The starting design is an 82-residue minibinder directed at thioredoxin from the thioautotrophic gill symbiont of Bathymodiolus thermophilus. All structures and binding effects described here are computational predictions, presumably reasonable but not measured.

Target sequence: MAVLELNKSNFDDTIQKNDIVVLDFWAPWCGPCKQFAPTYDAVSEKISDVVFAKINTEDEQELGAQFQIRSIPTLMIFREQIAIFSQPGALSGADLEAVIKKAQELDMDKVREEIAKNQKDG

Starting binder sequence: LKIHLKESRRPGWRMALVWDEFLPIMVRSVVRRFGARSEEEFRRIFAETFPDVFDPEVIEEMFRELRRDPELYEEFLRLLRR

Predicted complex (target, then binder):
């Protein structure tokens, strides 16, 4: 699947319309980001039921700030409109596939239950 | 299931970071990237890498989870010896 370029105009719609979206926050000046890109692209071609996206933080500084991105690359995964994973640094292809598989297997009813418990009058 | 709630500064989007399910990958990536050589060094680096999720209390809970998985804990020890 082709990696989608996200910006402030299509970010919300993309997350809302897709069950799982993987995000790569990157920048053109970032050597480690460019070294990771081939791995990210290769994994995106192996997994067809997940949207892979990237955000150029030089063009989208507000998006980076809104999600408090402190270093790049940073990987983030949304499932059912909830960010369930965020990690600074590149991952190996195998680890990225494993993270996505975990995201697909995650019991989102339990996630929402835990959110409710932490947000209740307590 | 262990989550850390974080409010994004973009209205309408929630972050509920599920750290226990991803722990093996988080541990592996941190040690490989930074080359921690001791448990104490790993604690410091892990807290610095994930400051919003892993305060001192959560770090100790993370080690309890790590020790409950013998294969993961043994891999962690191997990584420290590199």
């Amino acid at each position: 699947m082709a990696v989608l370029e996200l910006n402030k105009s299509n970010f919300d719609d993309t997350i809302q319309k897709n069950d799982i979206v993987v995000l790569d926050f990157w920048a053109p000046w970032c050597g480690p980001c460019k070294q990771f890109a081939p791995t990210y692209d290769a994994v995106s071609e192996k997994i067809s039921d997940v949207v892979f996206a990237k955000i150029n933080t030089e063009d989208e500084q507000e998006l980076g700030a809104q999600f408090q991105i402190r270093s790049i690359p940073t990987l983030m995964i949304f499932r059912e409109q909830i960010a369930i994973f965020s990690q600074p640094g590149a991952l190996s292809g195998a680890d990225l596939e494993a993270v996505i598989k975990k995201a697909q297997e995650l019991d989102m009813d339990k996630v929402r239950e835990e959110i409710a418990k932490n947000q209740k009058d307590g | 299931l262990k989550i850390h709630l974080k409010e994004s500064r973009r209205p309408g989007w929630r972050m509920a970071l599920v750290w226990d399910e991803f722990l093996p990958i988080m541990v592996r990536s941190v040690v490989r990237r930074f080359g921690a050589r001791s448990e104490e060094e790993f604690r410091r680096i892990f807290a610095e890498t994930f400051p919003d999720v892993f305060d001192p209390e959560v770090i100790e809970e993370m080690f309890r989870e790590l020790r409950r998985d013998p294969e993961l804990y043994e891999e962690f020890l191997r990584l420290l010896r590199r």

The binder's first strand rests Ile3 and Leu5 on the target's C-terminal helix. The following loop sets binder Arg10 and Trp13 against target Phe11, Asp12 and Phe67, and the second strand pairs with the backbone of target Ala83 and Ile84. Binder helix 1 brings Phe22 and Ile25 to a hydrophobic surface around target Val99, flanked by salt bridges to target Asp95 and Lys102. Binder helix 2 reaches target Arg70, Gln87 and Pro88.

Each mutation is made in the binder, on the best design so far, called the template.

## Mutant 1: V18F

V18F, in strand 2, lowers computed binding. Valine forms a backbone hydrogen bond with target Ile84 and packs against Ile84 and Leu106. Phenylalanine still touches target Ile84 but loses the hydrogen bond and exchanges Leu106 for Val111. The larger ring probably pries the paired strands apart.

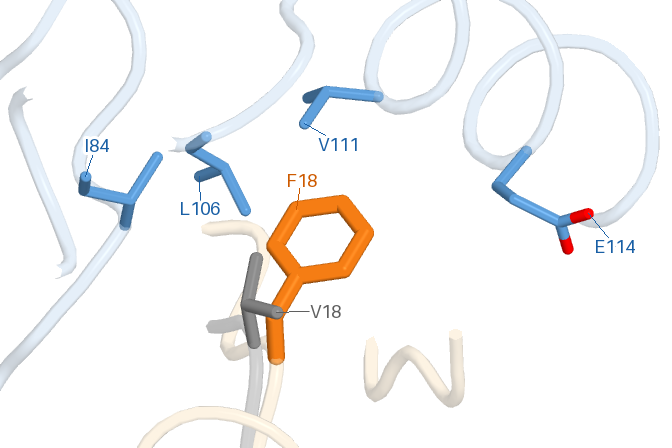
V18F with target Ile84, Leu106, Val111 and Glu114, showing the old side chain in gray, the new in orange and target residues in blue. Here and below, any dashes link polar atoms that lie close in one sampled model; the description keeps to bonds found in a majority of the models.

## Mutant 2: L5I

With L5I, in strand 1, computed binding is essentially unchanged. Both isomers lie against target Ile115 and Asn118, so the position of the branch seems unimportant. Binder Arg9 loses contact with target Gln68. The starting design remains the template.

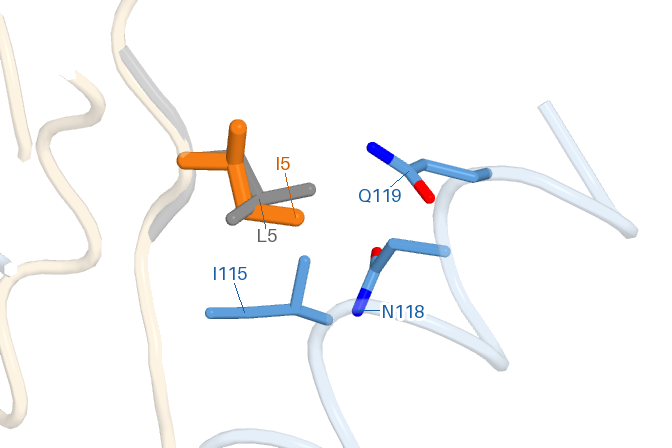
L5I beside target Ile115, Asn118 and Gln119.

## Mutant 3: I25V

I25V shortens a helix 1 side chain, and computed binding holds steady. Valine keeps target Asp95 and Val99 as neighbors and touches Leu91 in place of Ala98, while binder Arg9 again leaves target Gln68. A smaller hydrophobic residue appears adequate, but it is not adopted.

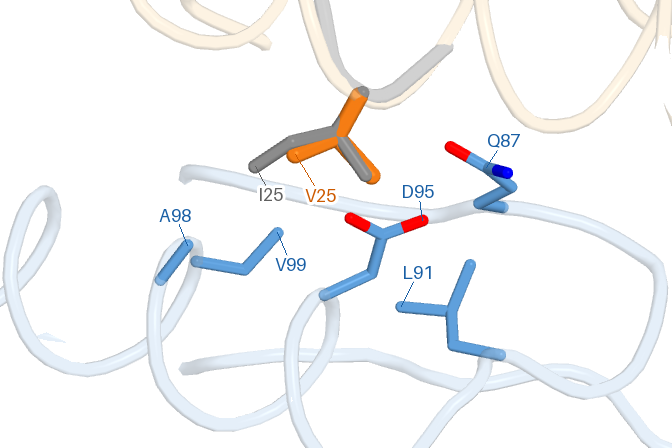
I25V among target Leu91, Asp95, Ala98 and Val99.

## Mutant 4: A36I

A36I, in the loop after helix 1, sends computed binding sharply up. Neither alanine nor isoleucine has a stable contact with the target. Elsewhere, binder Met15, Asp52 and Val53 gain packing against target Phe67, Arg70 and Pro88, respectively. Binder Lys6 and Arg9 lose their packing with target Gln68, as does binder Trp13 with target Phe78.

The larger side chain may settle the binder's own helices into a better arrangement, although the contacts do not establish this. The mutant becomes the template.

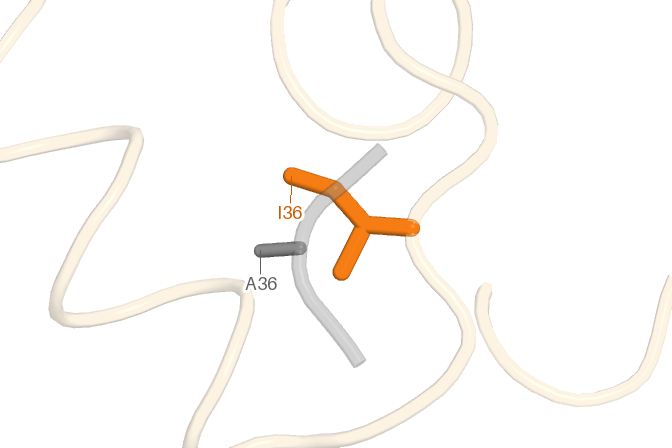
A36I, with no target residue near enough to be drawn.

## Mutant 5: W13I

W13I, in the loop before strand 2, sends computed binding sharply down. Tryptophan spans target Phe11, Asp12, Ile15, Gln16, Phe67 and Gln81 and hydrogen-bonds to Asp12. Isoleucine reaches only target Phe67 and Phe78. Binder Val53 also loses target Pro88, while binder Lys6 regains target Gln68. The likely cause of the drop is that a short aliphatic group offers neither a broad, flat face nor a hydrogen-bond donor.

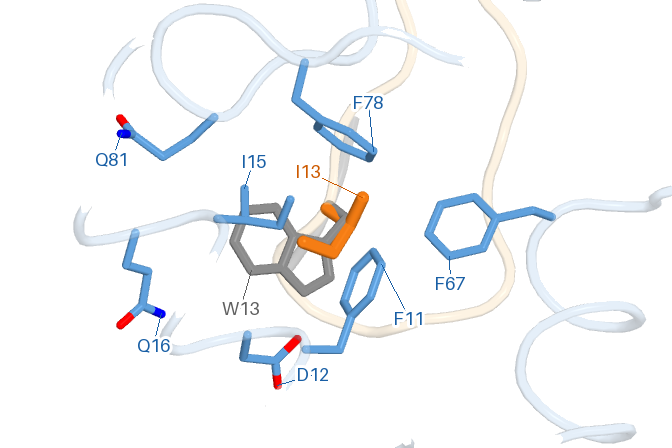
W13I with target residues including Phe11, Asp12, Ile15, Phe67 and Phe78.

## Mutant 6: P51A

With P51A, in helix 2, computed binding goes up. The proline touches target Arg70 in the starting design but has no persistent target contact in the template, and neither does alanine. The contacts therefore leave the gain unexplained; restoring a backbone NH and removing proline's constraint may benefit the helix. The template now carries A36I and P51A.

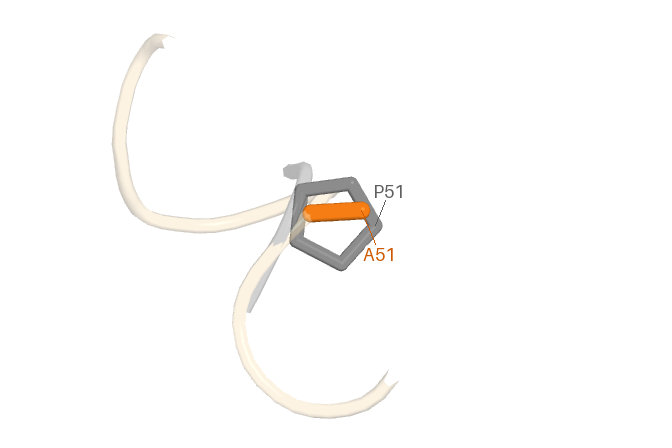
P51A, with no target residue within drawing distance.

## Mutant 7: A16L

A16L enlarges a strand 2 residue, and computed binding falls. Like alanine, leucine pairs with the backbone of target Ala83 and touches Ile115. However, binder Ile3 and Leu5 both lose target Ile115, and Leu5 also loses target Asn118. The added bulk seems to crowd the binder's first strand off the target helix, and the mutation is dropped.

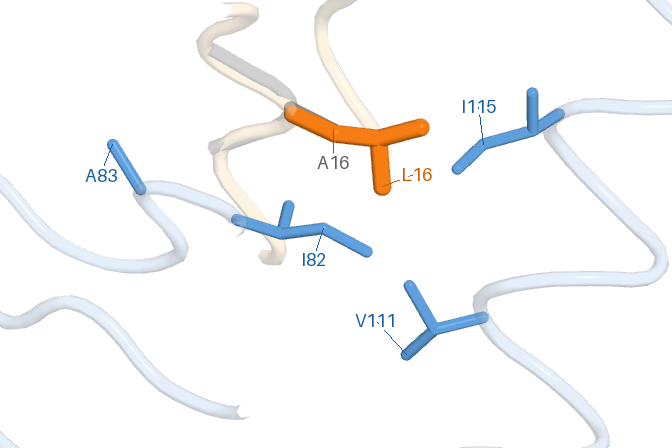
A16L near target Ile82, Ala83, Val111 and Ile115.

## Mutant 8: K6F

The loop mutation K6F makes little difference to computed binding. Lysine only grazes target Gln68, and phenylalanine finds no lasting partner. Binder Arg9 gains packing against target Gln68 as binder Glu7 loses its backbone hydrogen bond to the same residue. The ring apparently has no hydrophobic surface to cover, and the template keeps lysine.

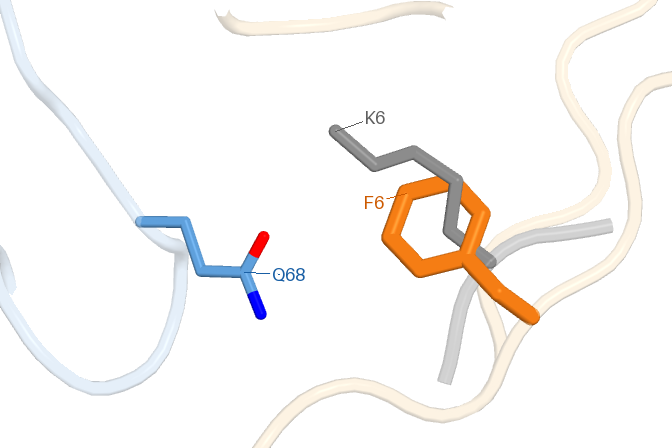
K6F next to target Gln68.

## Mutant 9: E21Q

E21Q removes a charge from helix 1 and leaves computed binding about level. Glutamine preserves the packing against target Lys102 and Leu106 but cannot form glutamate's salt bridge with Lys102. That ion pair seems to contribute little, as is common where water competes for the charges. The template is unchanged.

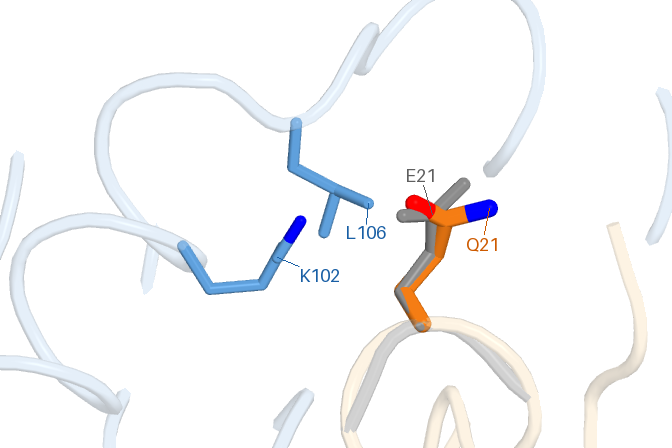
E21Q with target Lys102 and Leu106.

## Mutant 10: T49V

After T49V, in helix 2, computed binding is much the same. Replacing the hydroxyl with a methyl turns a marginal contact with target Pro88 into definite packing. A nonpolar group suits the proline ring, but the added contact is presumably too small to matter, and threonine stays.

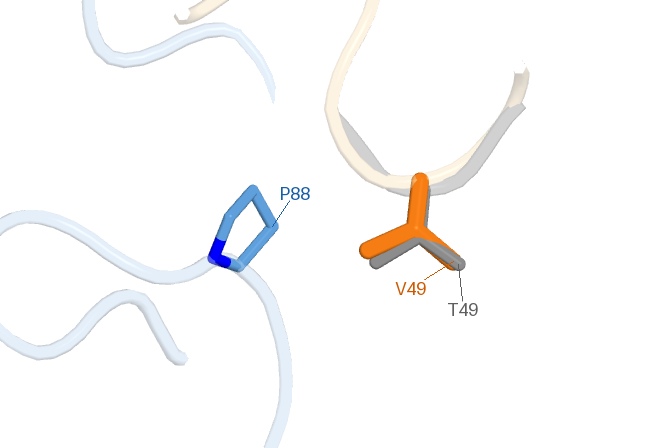
T49V beside target Pro88.

## Mutant 11: M26F

M26F, in helix 1, has no clear effect on computed binding. Phenylalanine packs against target Phe85 and Gln87, which methionine only brushes. Nearby, target Lys102 gains packing from binder Ile25 and loses it from binder Glu21, and binder Phe22 leaves target Ala103. These changes may cancel, and the mutation is not kept.

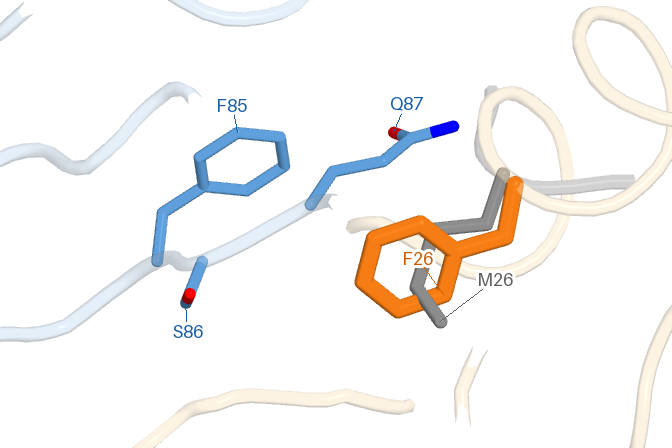
M26F alongside target Phe85, Ser86 and Gln87.

## Mutant 12: W13H

With W13H, computed binding stays close to that of the template. Histidine retains the contacts with target Phe11, Asp12, Ile15 and Phe67 and the hydrogen bond to Asp12, giving up Gln16, Phe78 and Gln81. Binder Val18 gains target Val111. Set against W13I, this suggests that the loop position needs a flat ring that can donate a hydrogen bond more than it needs the full size of an indole. The template retains tryptophan.

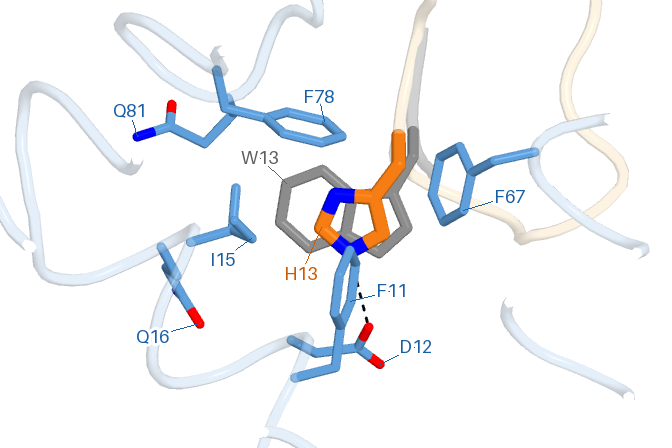
W13H with target residues including Phe11, Asp12, Ile15 and Phe67.

## Mutant 13: L5H

L5H puts a polar ring on strand 1 without appreciably moving computed binding. Histidine meets target Ile115 and Asn118 as leucine does, while binder Ile3 shifts from target Ile115 to Val111. Together with L5I, this points to a permissive position. Leucine stays.

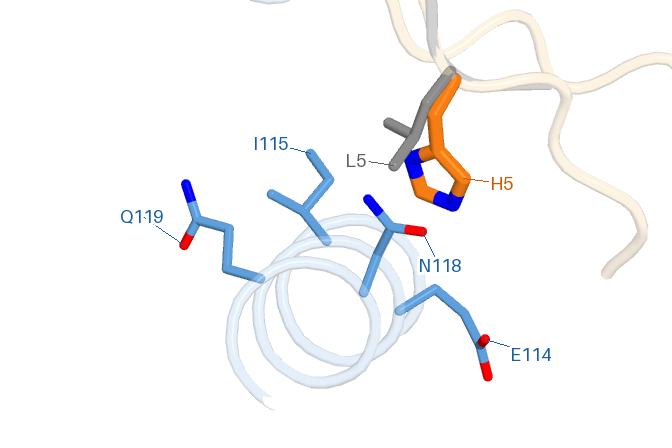
L5H near target Glu114, Ile115, Asn118 and Gln119.

## Mutant 14: F50K

F50K, in helix 2, brings computed binding down. Phenylalanine lies against target Gln87 and Pro88, whereas lysine offers only a hydrogen bond to Gln87. Binder Arg33 also loses its hydrogen bond to the backbone of target Pro88, and binder Met15 loses target Met76. Aromatic rings pack well against proline, and the new polar contact probably cannot replace that fit. The mutation is discarded.

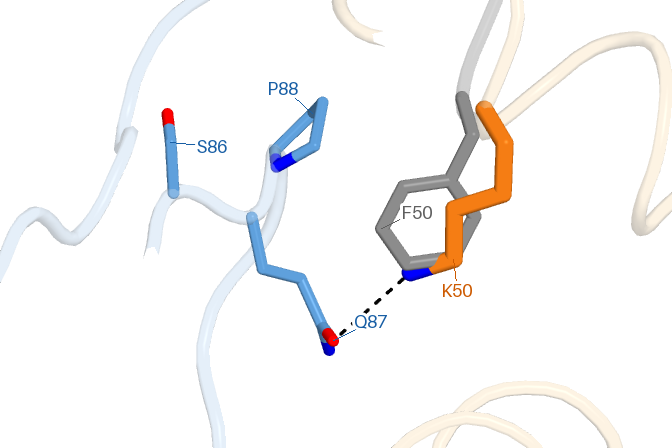
F50K with target Ser86, Gln87 and Pro88.

## Mutant 15: R33S

R33S, in helix 1, leaves computed binding roughly where it is. Arginine's hydrogen bond to the backbone of target Pro88 disappears, serine just reaches target Ala90, and binder Thr49 gains packing against target Pro88. The hydrogen bond appears dispensable, so its loss alone is unlikely to explain F50K. The template keeps arginine.

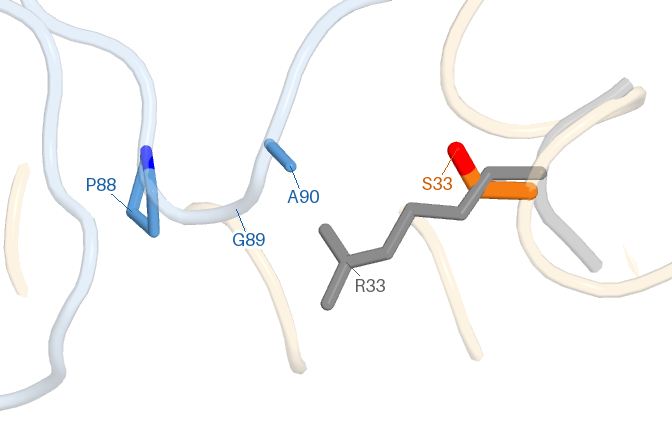
R33S beside target Pro88, Gly89 and Ala90.

## Mutant 16: I25K

When I25K places a charge in helix 1, computed binding goes down. Lysine still touches target Ala98 and Val99 but no longer Asp95, and the salt bridge from binder Arg28 to target Asp95 is lost. Binder Val18 gains target Val111. Since valine is tolerated here, the likely problem is a long, charged side chain on a largely nonpolar patch, one turn from the like charge of binder Arg28. Isoleucine is retained.

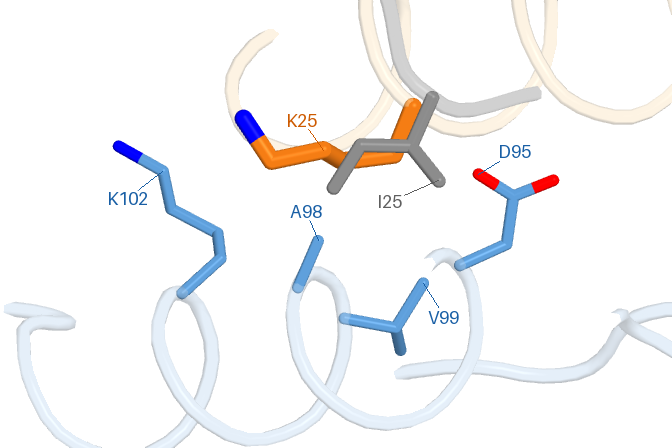
I25K among target Asp95, Ala98, Val99 and Lys102.

## Mutant 17: I3L

I3L, in strand 1, yields similar computed binding and is not adopted. Leucine keeps the contact with target Glu114, but both it and binder Leu5 lose target Ile115. These losses overlap with those of A16L, suggesting that the decline in that mutant involves more than contact with target Ile115 alone.

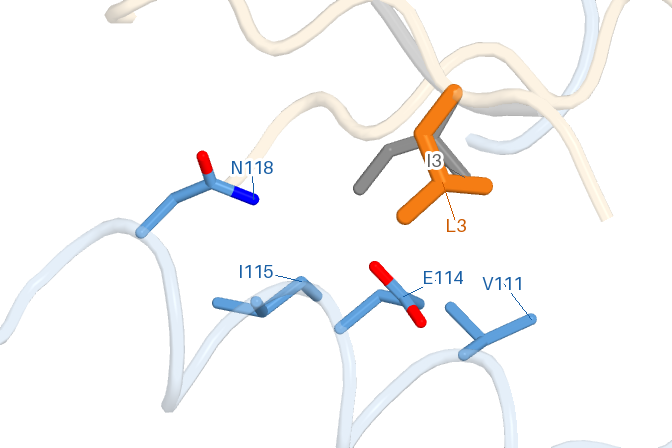
I3L with target Val111, Glu114, Ile115 and Asn118.

## Mutant 18: R9L

With the loop mutation R9L, computed binding hardly shifts. Leucine preserves both the backbone hydrogen bond and the packing with target Gln66. Neither interaction requires a positive charge, which probably explains the tolerance. The template stays as it is.

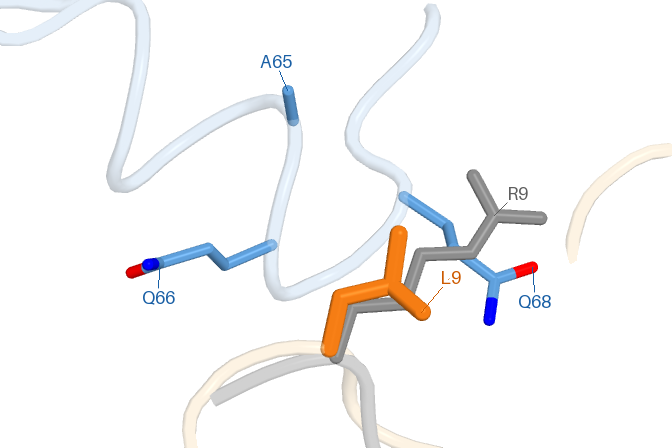
R9L near target Ala65, Gln66 and Gln68.

## Mutant 19: A16G

A16G removes a methyl group from strand 2, and computed binding remains comparable. Glycine keeps the backbone pairing with target Ala83 and loses the contact with Ile115, while binder Val18 gains target Val111. Given A16L, the position seems to tolerate a gap better than extra bulk. Alanine is kept.

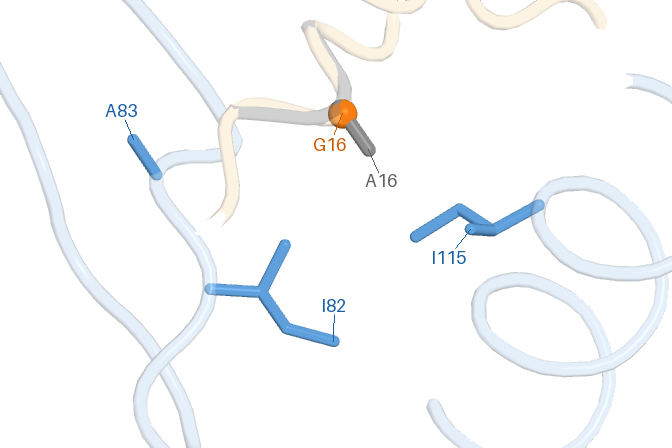
A16G beside target Ile82, Ala83 and Ile115.

## Final design

The best design carries A36I and P51A. Its computed binding is far above that of the starting design, and its interface is predicted with confidence.

Final binder sequence: LKIHLKESRRPGWRMALVWDEFLPIMVRSVVRRFGIRSEEEFRRIFAETFADVFDPEVIEEMFRELRRDPELYEEFLRLLRR

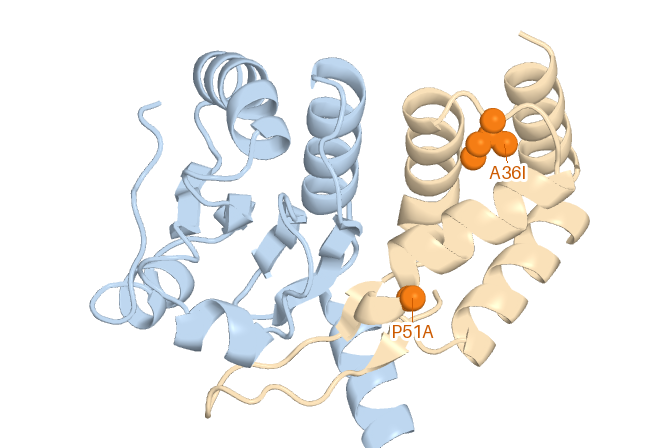
The final complex, with the target in pale blue, the binder in pale orange and the A36I and P51A side chains as orange spheres.

## What the target wants from a binder

The predictions favor a binder strand paired with target Ala83 and Ile84, with alanine or glycine at binder position 16 and a compact residue such as valine at 18. They favor a hydrogen-bonding ring, tryptophan or histidine, at binder position 13, facing target Phe11, Asp12, Ile15 and Phe67. Binder position 25 suits a branched hydrophobic residue against target Val99, and position 50 suits phenylalanine against target Gln87 and Pro88. Binder Arg10, Leu17 and Phe22 also make broad contacts, although no mutant tests them.

The changes to avoid are added bulk at binder positions 16 and 18, isoleucine at 13, and lysine at 25 or 50. Binder positions 3, 5, 6, 9, 21, 26, 33 and 49 accept the substitutions tried with no clear gain. Both increases in computed binding come from residues without steady target contact, so the predictions also favor binder Ile36 and Ala51, plausibly because they support the fold that presents the interface.